The target is an N-acetyltransferase from Spirochaetales.

Target sequence: MDYYETDFGFAYGKQDANPLGRVEIHLNDAGNLVIDHTEVEPSLRGEGRARALVMLVVARARKEGRLIVPKCPYAARVLSGEPELRSLIAPL

Starting antibody Fv, numbered sequentially along each chain: VH: QVQLVQSGAEVKKPGSSVKVSCKASGGSPYLVTISWVRQAPGQGLEWMGGIYLKSDYTNYAQKFQGRVTITADESTSTAYMELSSLRSEDTAVYYCARQNIRDPDNNFWGQGTLVTVSS VL: DIQMTQSPSSLSASVGDRVTITCRASQSDFDDLNWYQQKPGKAPKLLIYATDKLASGVPSRFSGSGSGTDFTLTISSLQPEDFATYYCQQDDIDQWTFGQGTKVEIK

Folding the sequences together gives this model.
């Protein structure tokens, strides 16, 4: 099992199978990374997999100099957890 | 600060539906959830479901799945909870609660709406 | 089936007593265990958020602690205005779970 990049964002699992977890993103017209959806298999909940997927988006945002719009409430909570993550949340 | 004002008390017949409104005065809808929580007479608090504003992401407690619909209207700053196929055990006070994900201390409750289902 | 269990369901205490209420919750990705106070005929009021953070306007005699699945609300010196029912609540962001409540009565 590993984390890997996809056309829609990032995934967790075996690359030749359906992912066990994923984060779906897109760029909006303002150049912000939008987190549309975060999902993990119920059996993986509490293992930190969904947080790790959001943190891959954080890494990309930092590398590309972008802010993040959390349309997923889970992503909103992750980004709200620490001051350096909060600064990545795009303003209204 | 933010005030949540709910629609008035209702008396309903079994088998009908009820739609309760929750209007926010003030506050940004950004990073905000609205939850619906009910309390039957003499009983505890029971979460029914919630909506994450701006994305309209919703989730419902399994007990209410299929009977409850939660929506929000940004233009009027109003959230709605509709409960269908009412029965006498649905008699309760229904609360809306608004919480900011980034600042959880930003937590406000409506005054409650009594729904009585007469059998 | 993960359920929240509060203990005790009720208690009687005197003004000035130390009161402790416990809550067992499910494992979560976050430390989002909250405590609410509810008085008859009123909406619940947030006391503690994120396990141990005191909500605005709440007296310092209220405190929260815990981790994992075991959490505690403490009132260090019970006051007459602390008559109420107390609820723990796990905030899993897209869903909430409440404990069954603890009624605190003053002798």

Every structure and outcome here is computed, with each effect judged by comparing predicted interfaces, and nothing is measured.

The first candidate pairs heavy-chain Y52W with light-chain D29G, and the predicted verdict is strongly detrimental. In the starting design, our baseline, Y52 in CDR-H2 hydrogen-bonds to the backbone of target P70 and rests against K71, C72 and P73. D29 in CDR-L1 hydrogen-bonds to the backbone of target G46. Tryptophan is bulkier and lacks tyrosine's hydroxyl, while glycine has no side chain to offer. Either could matter, but the variant has no reliable placement on the target to inspect.

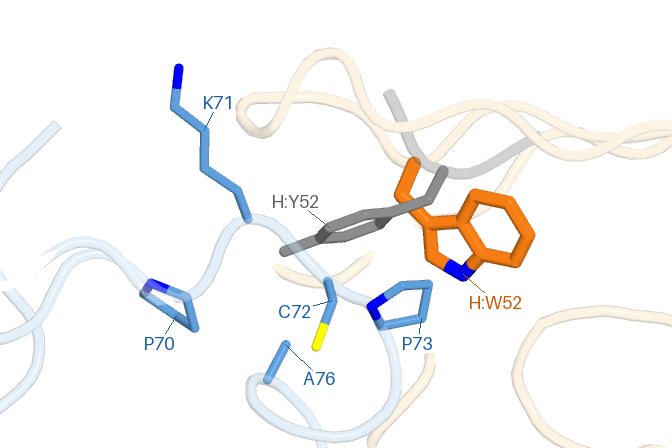
Heavy-chain Y52W beside target P70, K71, C72 and P73, with the old side chain in gray, the new one in orange and target residues in blue. Each close-up shows one of several predicted models, with close polar atoms joined by dashes; only those that persist from model to model count as bonds in the text.

With heavy-chain N106F and light-chain D94Y, modelled binding deteriorates sharply. Neither N106 in CDR-H3 nor D94 in CDR-L3 keeps steady contact with the target, yet the model cannot settle on a complex once both become aromatic. The contacts don't explain this, though the large rings might disturb their loops.

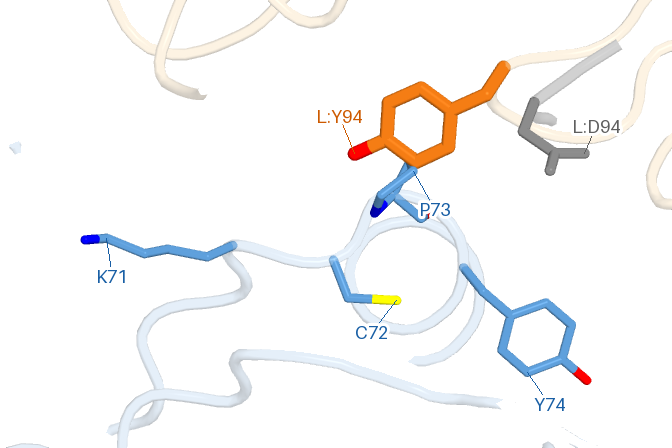
Light-chain D94Y near target K71 to Y74, with the variant laid onto the baseline's pose.

Heavy-chain L31R/I101L is expected to weaken binding greatly. L31 in CDR-H1 lies against target I89, and I101 in CDR-H3 fits against P73, A76 and R77. One edit brings charge to a hydrophobic contact, and the other moves the branch point of a well-packed side chain. No dependable pose emerges, and the two effects can't be separated.

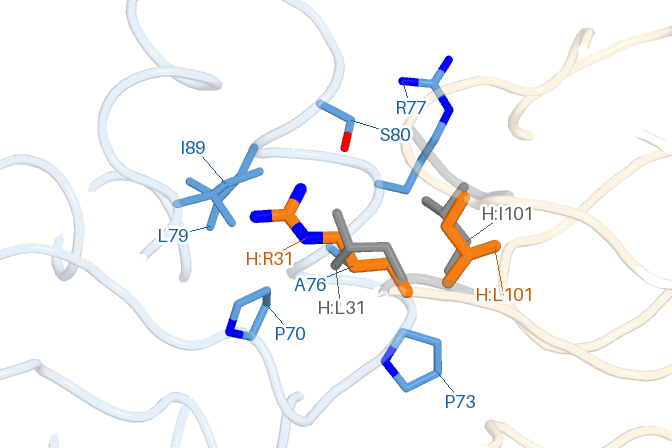
Heavy-chain L31R/I101L near target P73, A76, R77 and I89, with the variant laid onto the baseline's pose.

For heavy-chain Q99S with light-chain D29E, the prediction comes out strongly beneficial. Position 99 in CDR-H3 has no lasting contact with the target as either residue. Light-chain 29, however, changes partners: aspartate bonded to the backbone of target G46, whereas glutamate hydrogen-bonds to Y74 and packs against it. The extra methylene plausibly supplies the reach, although Q99S may contribute indirectly. Both edits enter the baseline.

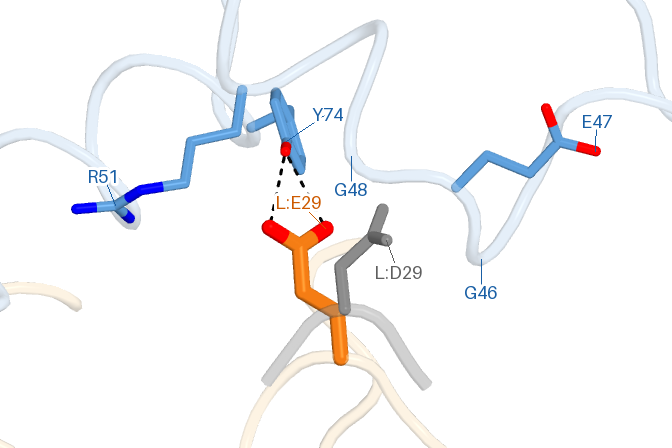
Light-chain D29E with target G46, R51 and Y74.

Light-chain F30W/I93D makes predicted binding much worse than the new baseline's. F30 in CDR-L1 sits against target Y74 and R77, and tryptophan keeps only Y74. I93 in CDR-L3 covers P73, Y74 and R77, while aspartate holds on to none of them. This stretch of target helix seems to favor well-fitted hydrophobic side chains, even with an arginine available to pair with an acid.

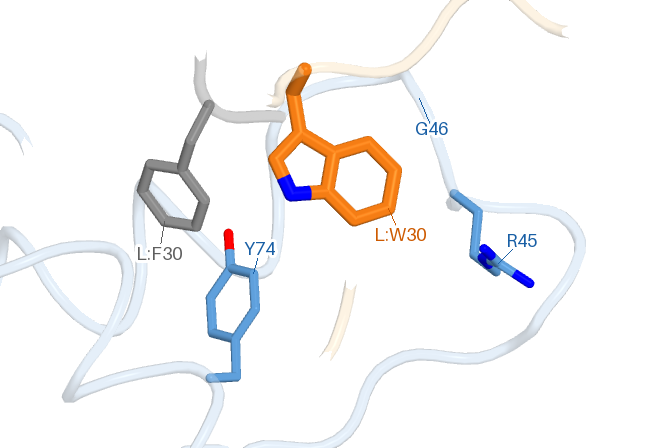
Light-chain F30W near target R45, G46 and Y74, with the old binder laid onto the new pose.

Light-chain D94Y, now on its own, is expected to weaken binding substantially. The aspartate had no consistent target partner, and the tyrosine only grazes target T38 and Y74. Meanwhile, light-chain E29 stops packing against Y74. The ring appears to unsettle a nearby contact while adding little itself.

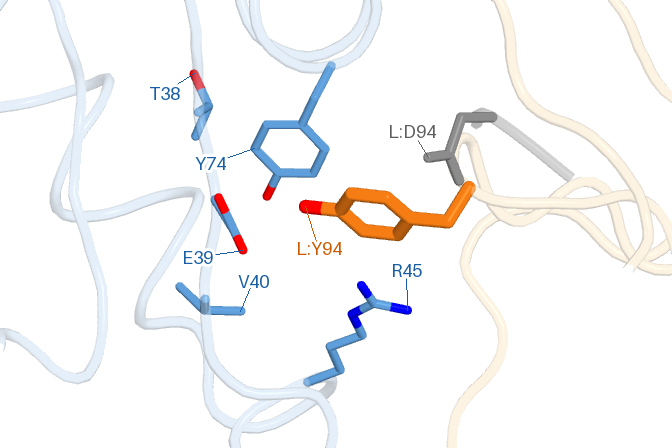
Light-chain D94Y near target T38, R45 and Y74, with the old binder laid onto the new pose.

The computed verdict on light-chain F30Y/D32E is strongly detrimental. In CDR-L1, F30 packed against target Y74 and R77, and D32 formed a salt bridge with R77. The replacements merely brush Y74 and R77, respectively. Light-chain E29 leaves Y74 for G46, and the backbone of heavy-chain R102 loses its hydrogen bond to target R86. An added hydroxyl and an added methylene look conservative, but together they seem to spoil a close fit.

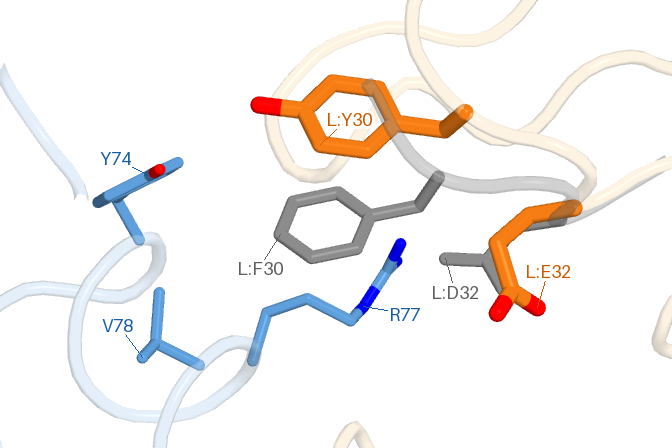
Light-chain F30Y/D32E with target Y74, R77 and V78.

With heavy-chain L31I, modelled binding falls well below the baseline. In this baseline, leucine touches target P70, A76 and I89 only lightly, and isoleucine packs more firmly, against P70 and L92. Heavy-chain P29 also gains a backbone hydrogen bond with target L92. But heavy-chain Y30 loses I89, L92 and its hydrogen bond to the A90 backbone, picking up P91 instead. Branching closer to the backbone may shift CDR-H1, costing the neighbor more than the loop gains.

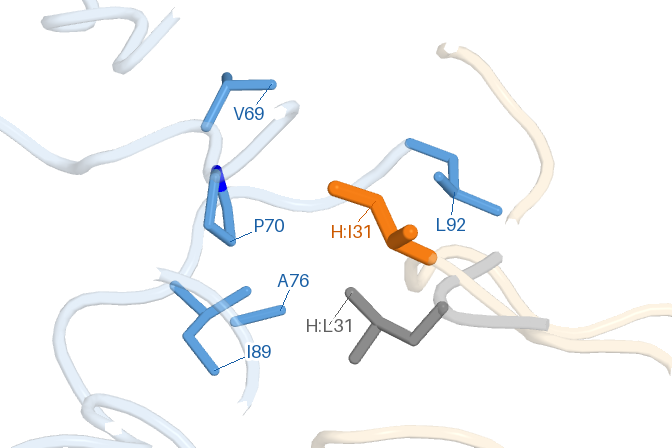
Heavy-chain L31I among target P70, A76, I89 and L92.

Heavy-chain Y52R is expected to weaken binding severely. Tyrosine's hydrogen bond to the target P70 backbone and its packing along K71 to P73 give way to no credible pose at all. Arginine can donate hydrogen bonds, but it is flexible and brings positive charge near target K71. Alongside the earlier candidate containing tryptophan, this suggests a site suited to tyrosine's particular ring and hydroxyl.

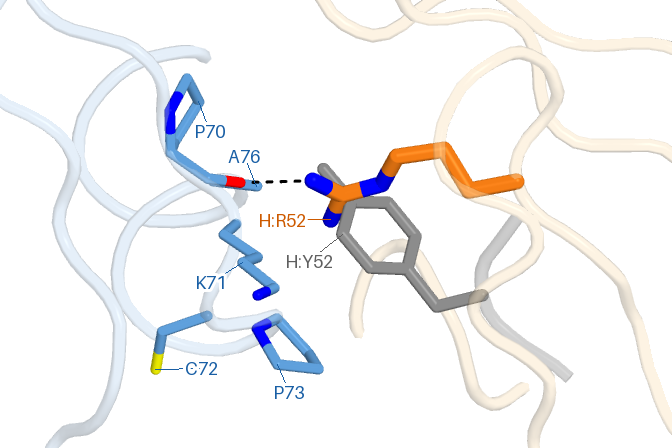
Heavy-chain Y52R with target P70, K71, C72 and P73.

Heavy-chain K54L earns a beneficial verdict in the prediction. This CDR-H2 position packs against target K71 both before and after, so the contacts alone don't explain the gain. A reasonable inference is that leucine removes repulsion between two lysines while still covering the hydrocarbon stem of K71. The edit joins Q99S and D29E in the baseline.

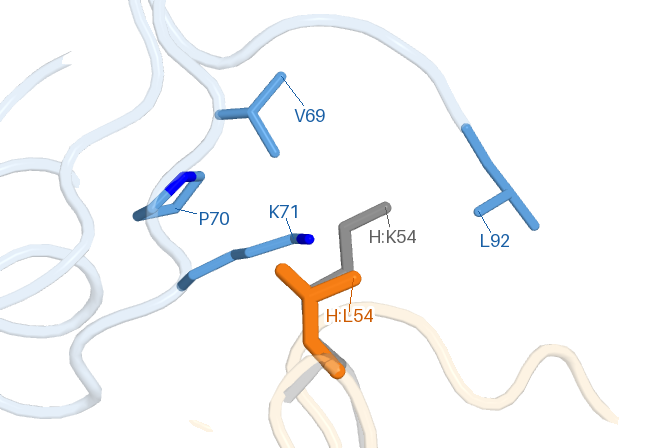
Heavy-chain K54L beside target P70, K71 and L92.

With heavy-chain L54P and light-chain E29Y, predicted binding deteriorates. Proline trades leucine's packing on target K71 for a backbone hydrogen bond to it. Tyrosine gives up glutamate's hold on target Y74 and lies against G46. Light-chain D91 gains a salt bridge and a backbone hydrogen bond with target R77, but light-chain I93 slips off P73 and R77. The new polar contacts apparently don't repay the losses, and neither edit can be singled out.

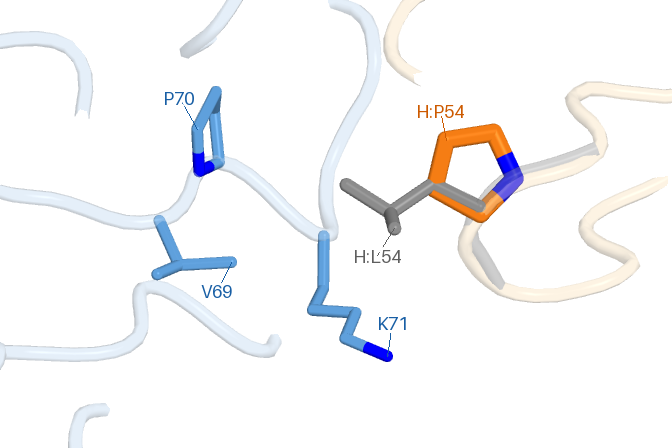
Heavy-chain L54P near target V69, P70 and K71.

Heavy-chain S28V/Y30V is expected to weaken binding considerably. In CDR-H1, S28 only skimmed target L92, and valine there makes no steady contact. Y30 spanned I89, A90 and L92 and hydrogen-bonded to the A90 backbone, while the short valine retains just L92. Heavy-chain L54 picks up target P70 and L92, but heavy-chain L31 loses P70 and R102 loses S80. Losing tyrosine's reach along the target's C-terminal tail is the likelier cause, though it isn't isolated.

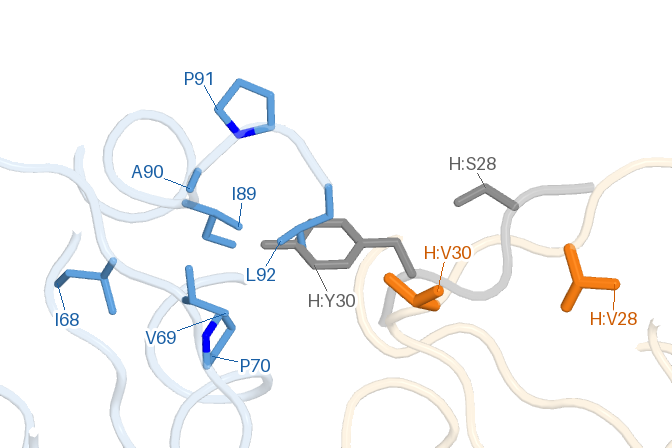
Heavy-chain S28V/Y30V along target I89 to L92.

For light-chain D31N, the computed verdict is inconsequential. This CDR-L1 aspartate makes only glancing contact with target R77, and asparagine makes no steady contact, while heavy-chain L54 adds packing on target P70. The charge at light-chain 31 seems dispensable, and the baseline keeps D31.

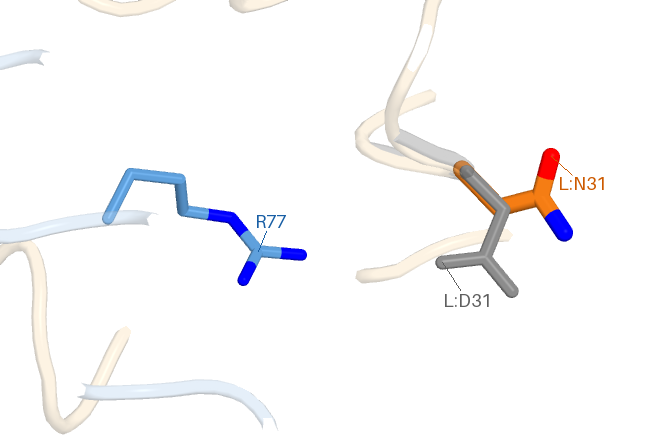
Light-chain D31N near target R77.

With light-chain D32E alone, modelled binding declines from the baseline. Glutamate still packs against target R77 but loses aspartate's salt bridge. Light-chain D91 takes up a salt bridge and a backbone hydrogen bond with R77, yet light-chain E29 loses both its hydrogen bond and its packing with target Y74. Since the charge is unchanged, length is the probable issue: the same extension that accompanied a gain at position 29 seems to overshoot here.

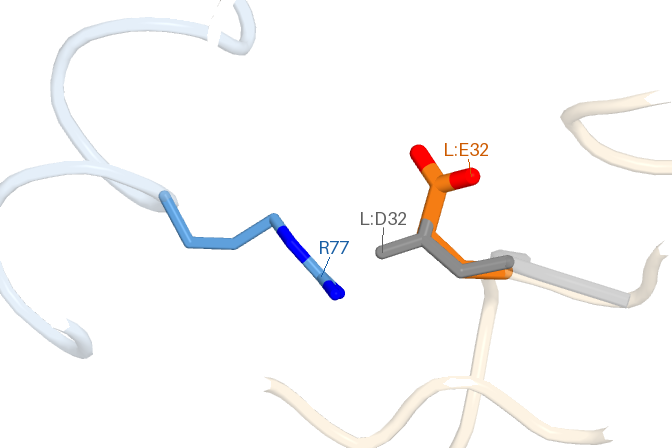
Light-chain D32E with target R77.

Heavy-chain Y30W/L31F is expected to weaken binding by a wide margin. Phenylalanine extends leucine's contacts with target P70 and I89 to include A90 and L92. Tryptophan, though, keeps only L92, giving up tyrosine's packing on I89 and A90 and its hydrogen bond to the A90 backbone. As with L31I, more contact at position 31 coincides with a poorer grip from position 30, though here both residues changed.

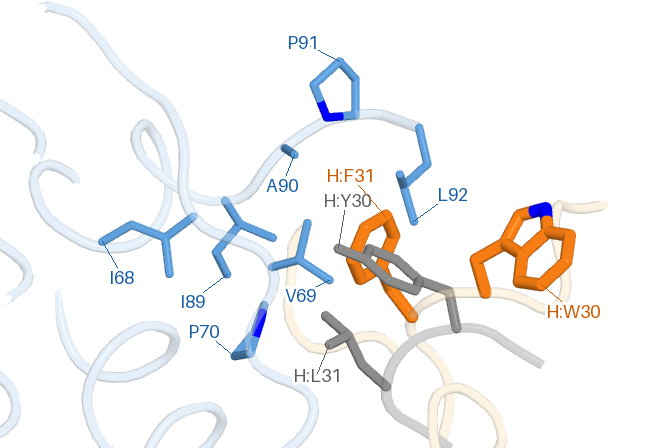
Heavy-chain Y30W/L31F with target P70, I89, A90 and L92.

The best design overall carries heavy-chain K54L/Q99S and light-chain D29E. It has a confidently modelled interface and is predicted to bind far better than the start.

Final sequence: VH: QVQLVQSGAEVKKPGSSVKVSCKASGGSPYLVTISWVRQAPGQGLEWMGGIYLLSDYTNYAQKFQGRVTITADESTSTAYMELSSLRSEDTAVYYCARSNIRDPDNNFWGQGTLVTVSS VL: DIQMTQSPSSLSASVGDRVTITCRASQSEFDDLNWYQQKPGKAPKLLIYATDKLASGVPSRFSGSGSGTDFTLTISSLQPEDFATYYCQQDDIDQWTFGQGTKVEIK

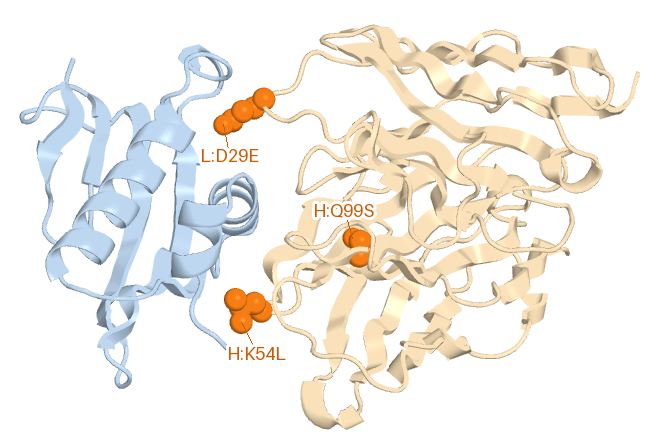
The final complex, with the target in pale blue, the binder in pale orange and the side chains that differ from the start as orange spheres.

Against this target, the predictions favor two tyrosines that combine ring packing with a hydrogen bond to the target's backbone: heavy-chain Y30 on the tail at A90, and heavy-chain Y52 at P70. Beside them, they favor leucine at heavy-chain 31, against target P70 and I89, and leucine over lysine at heavy-chain 54, next to target K71. Heavy-chain S55, Y57 and R102, never edited, add contacts with target K71, P73, and S80 and R86, respectively.

On the target helix bearing P73, Y74 and R77, the favored partners are hydrophobic: heavy-chain I101 and light-chain F30 and I93, although each was only edited as part of a pair. Two light-chain acids of particular lengths complete the fit, with glutamate at 29 reaching target Y74 and the shorter aspartate at 32 pairing with R77.

The predictions argue against positive charge near target K71, replacing either key tyrosine, and an aromatic ring at light-chain 94. They also warn against trusting an edit just because it looks conservative or adds contacts, since heavy-chain L31I and light-chain D32E each cost a neighbor its hold on the target.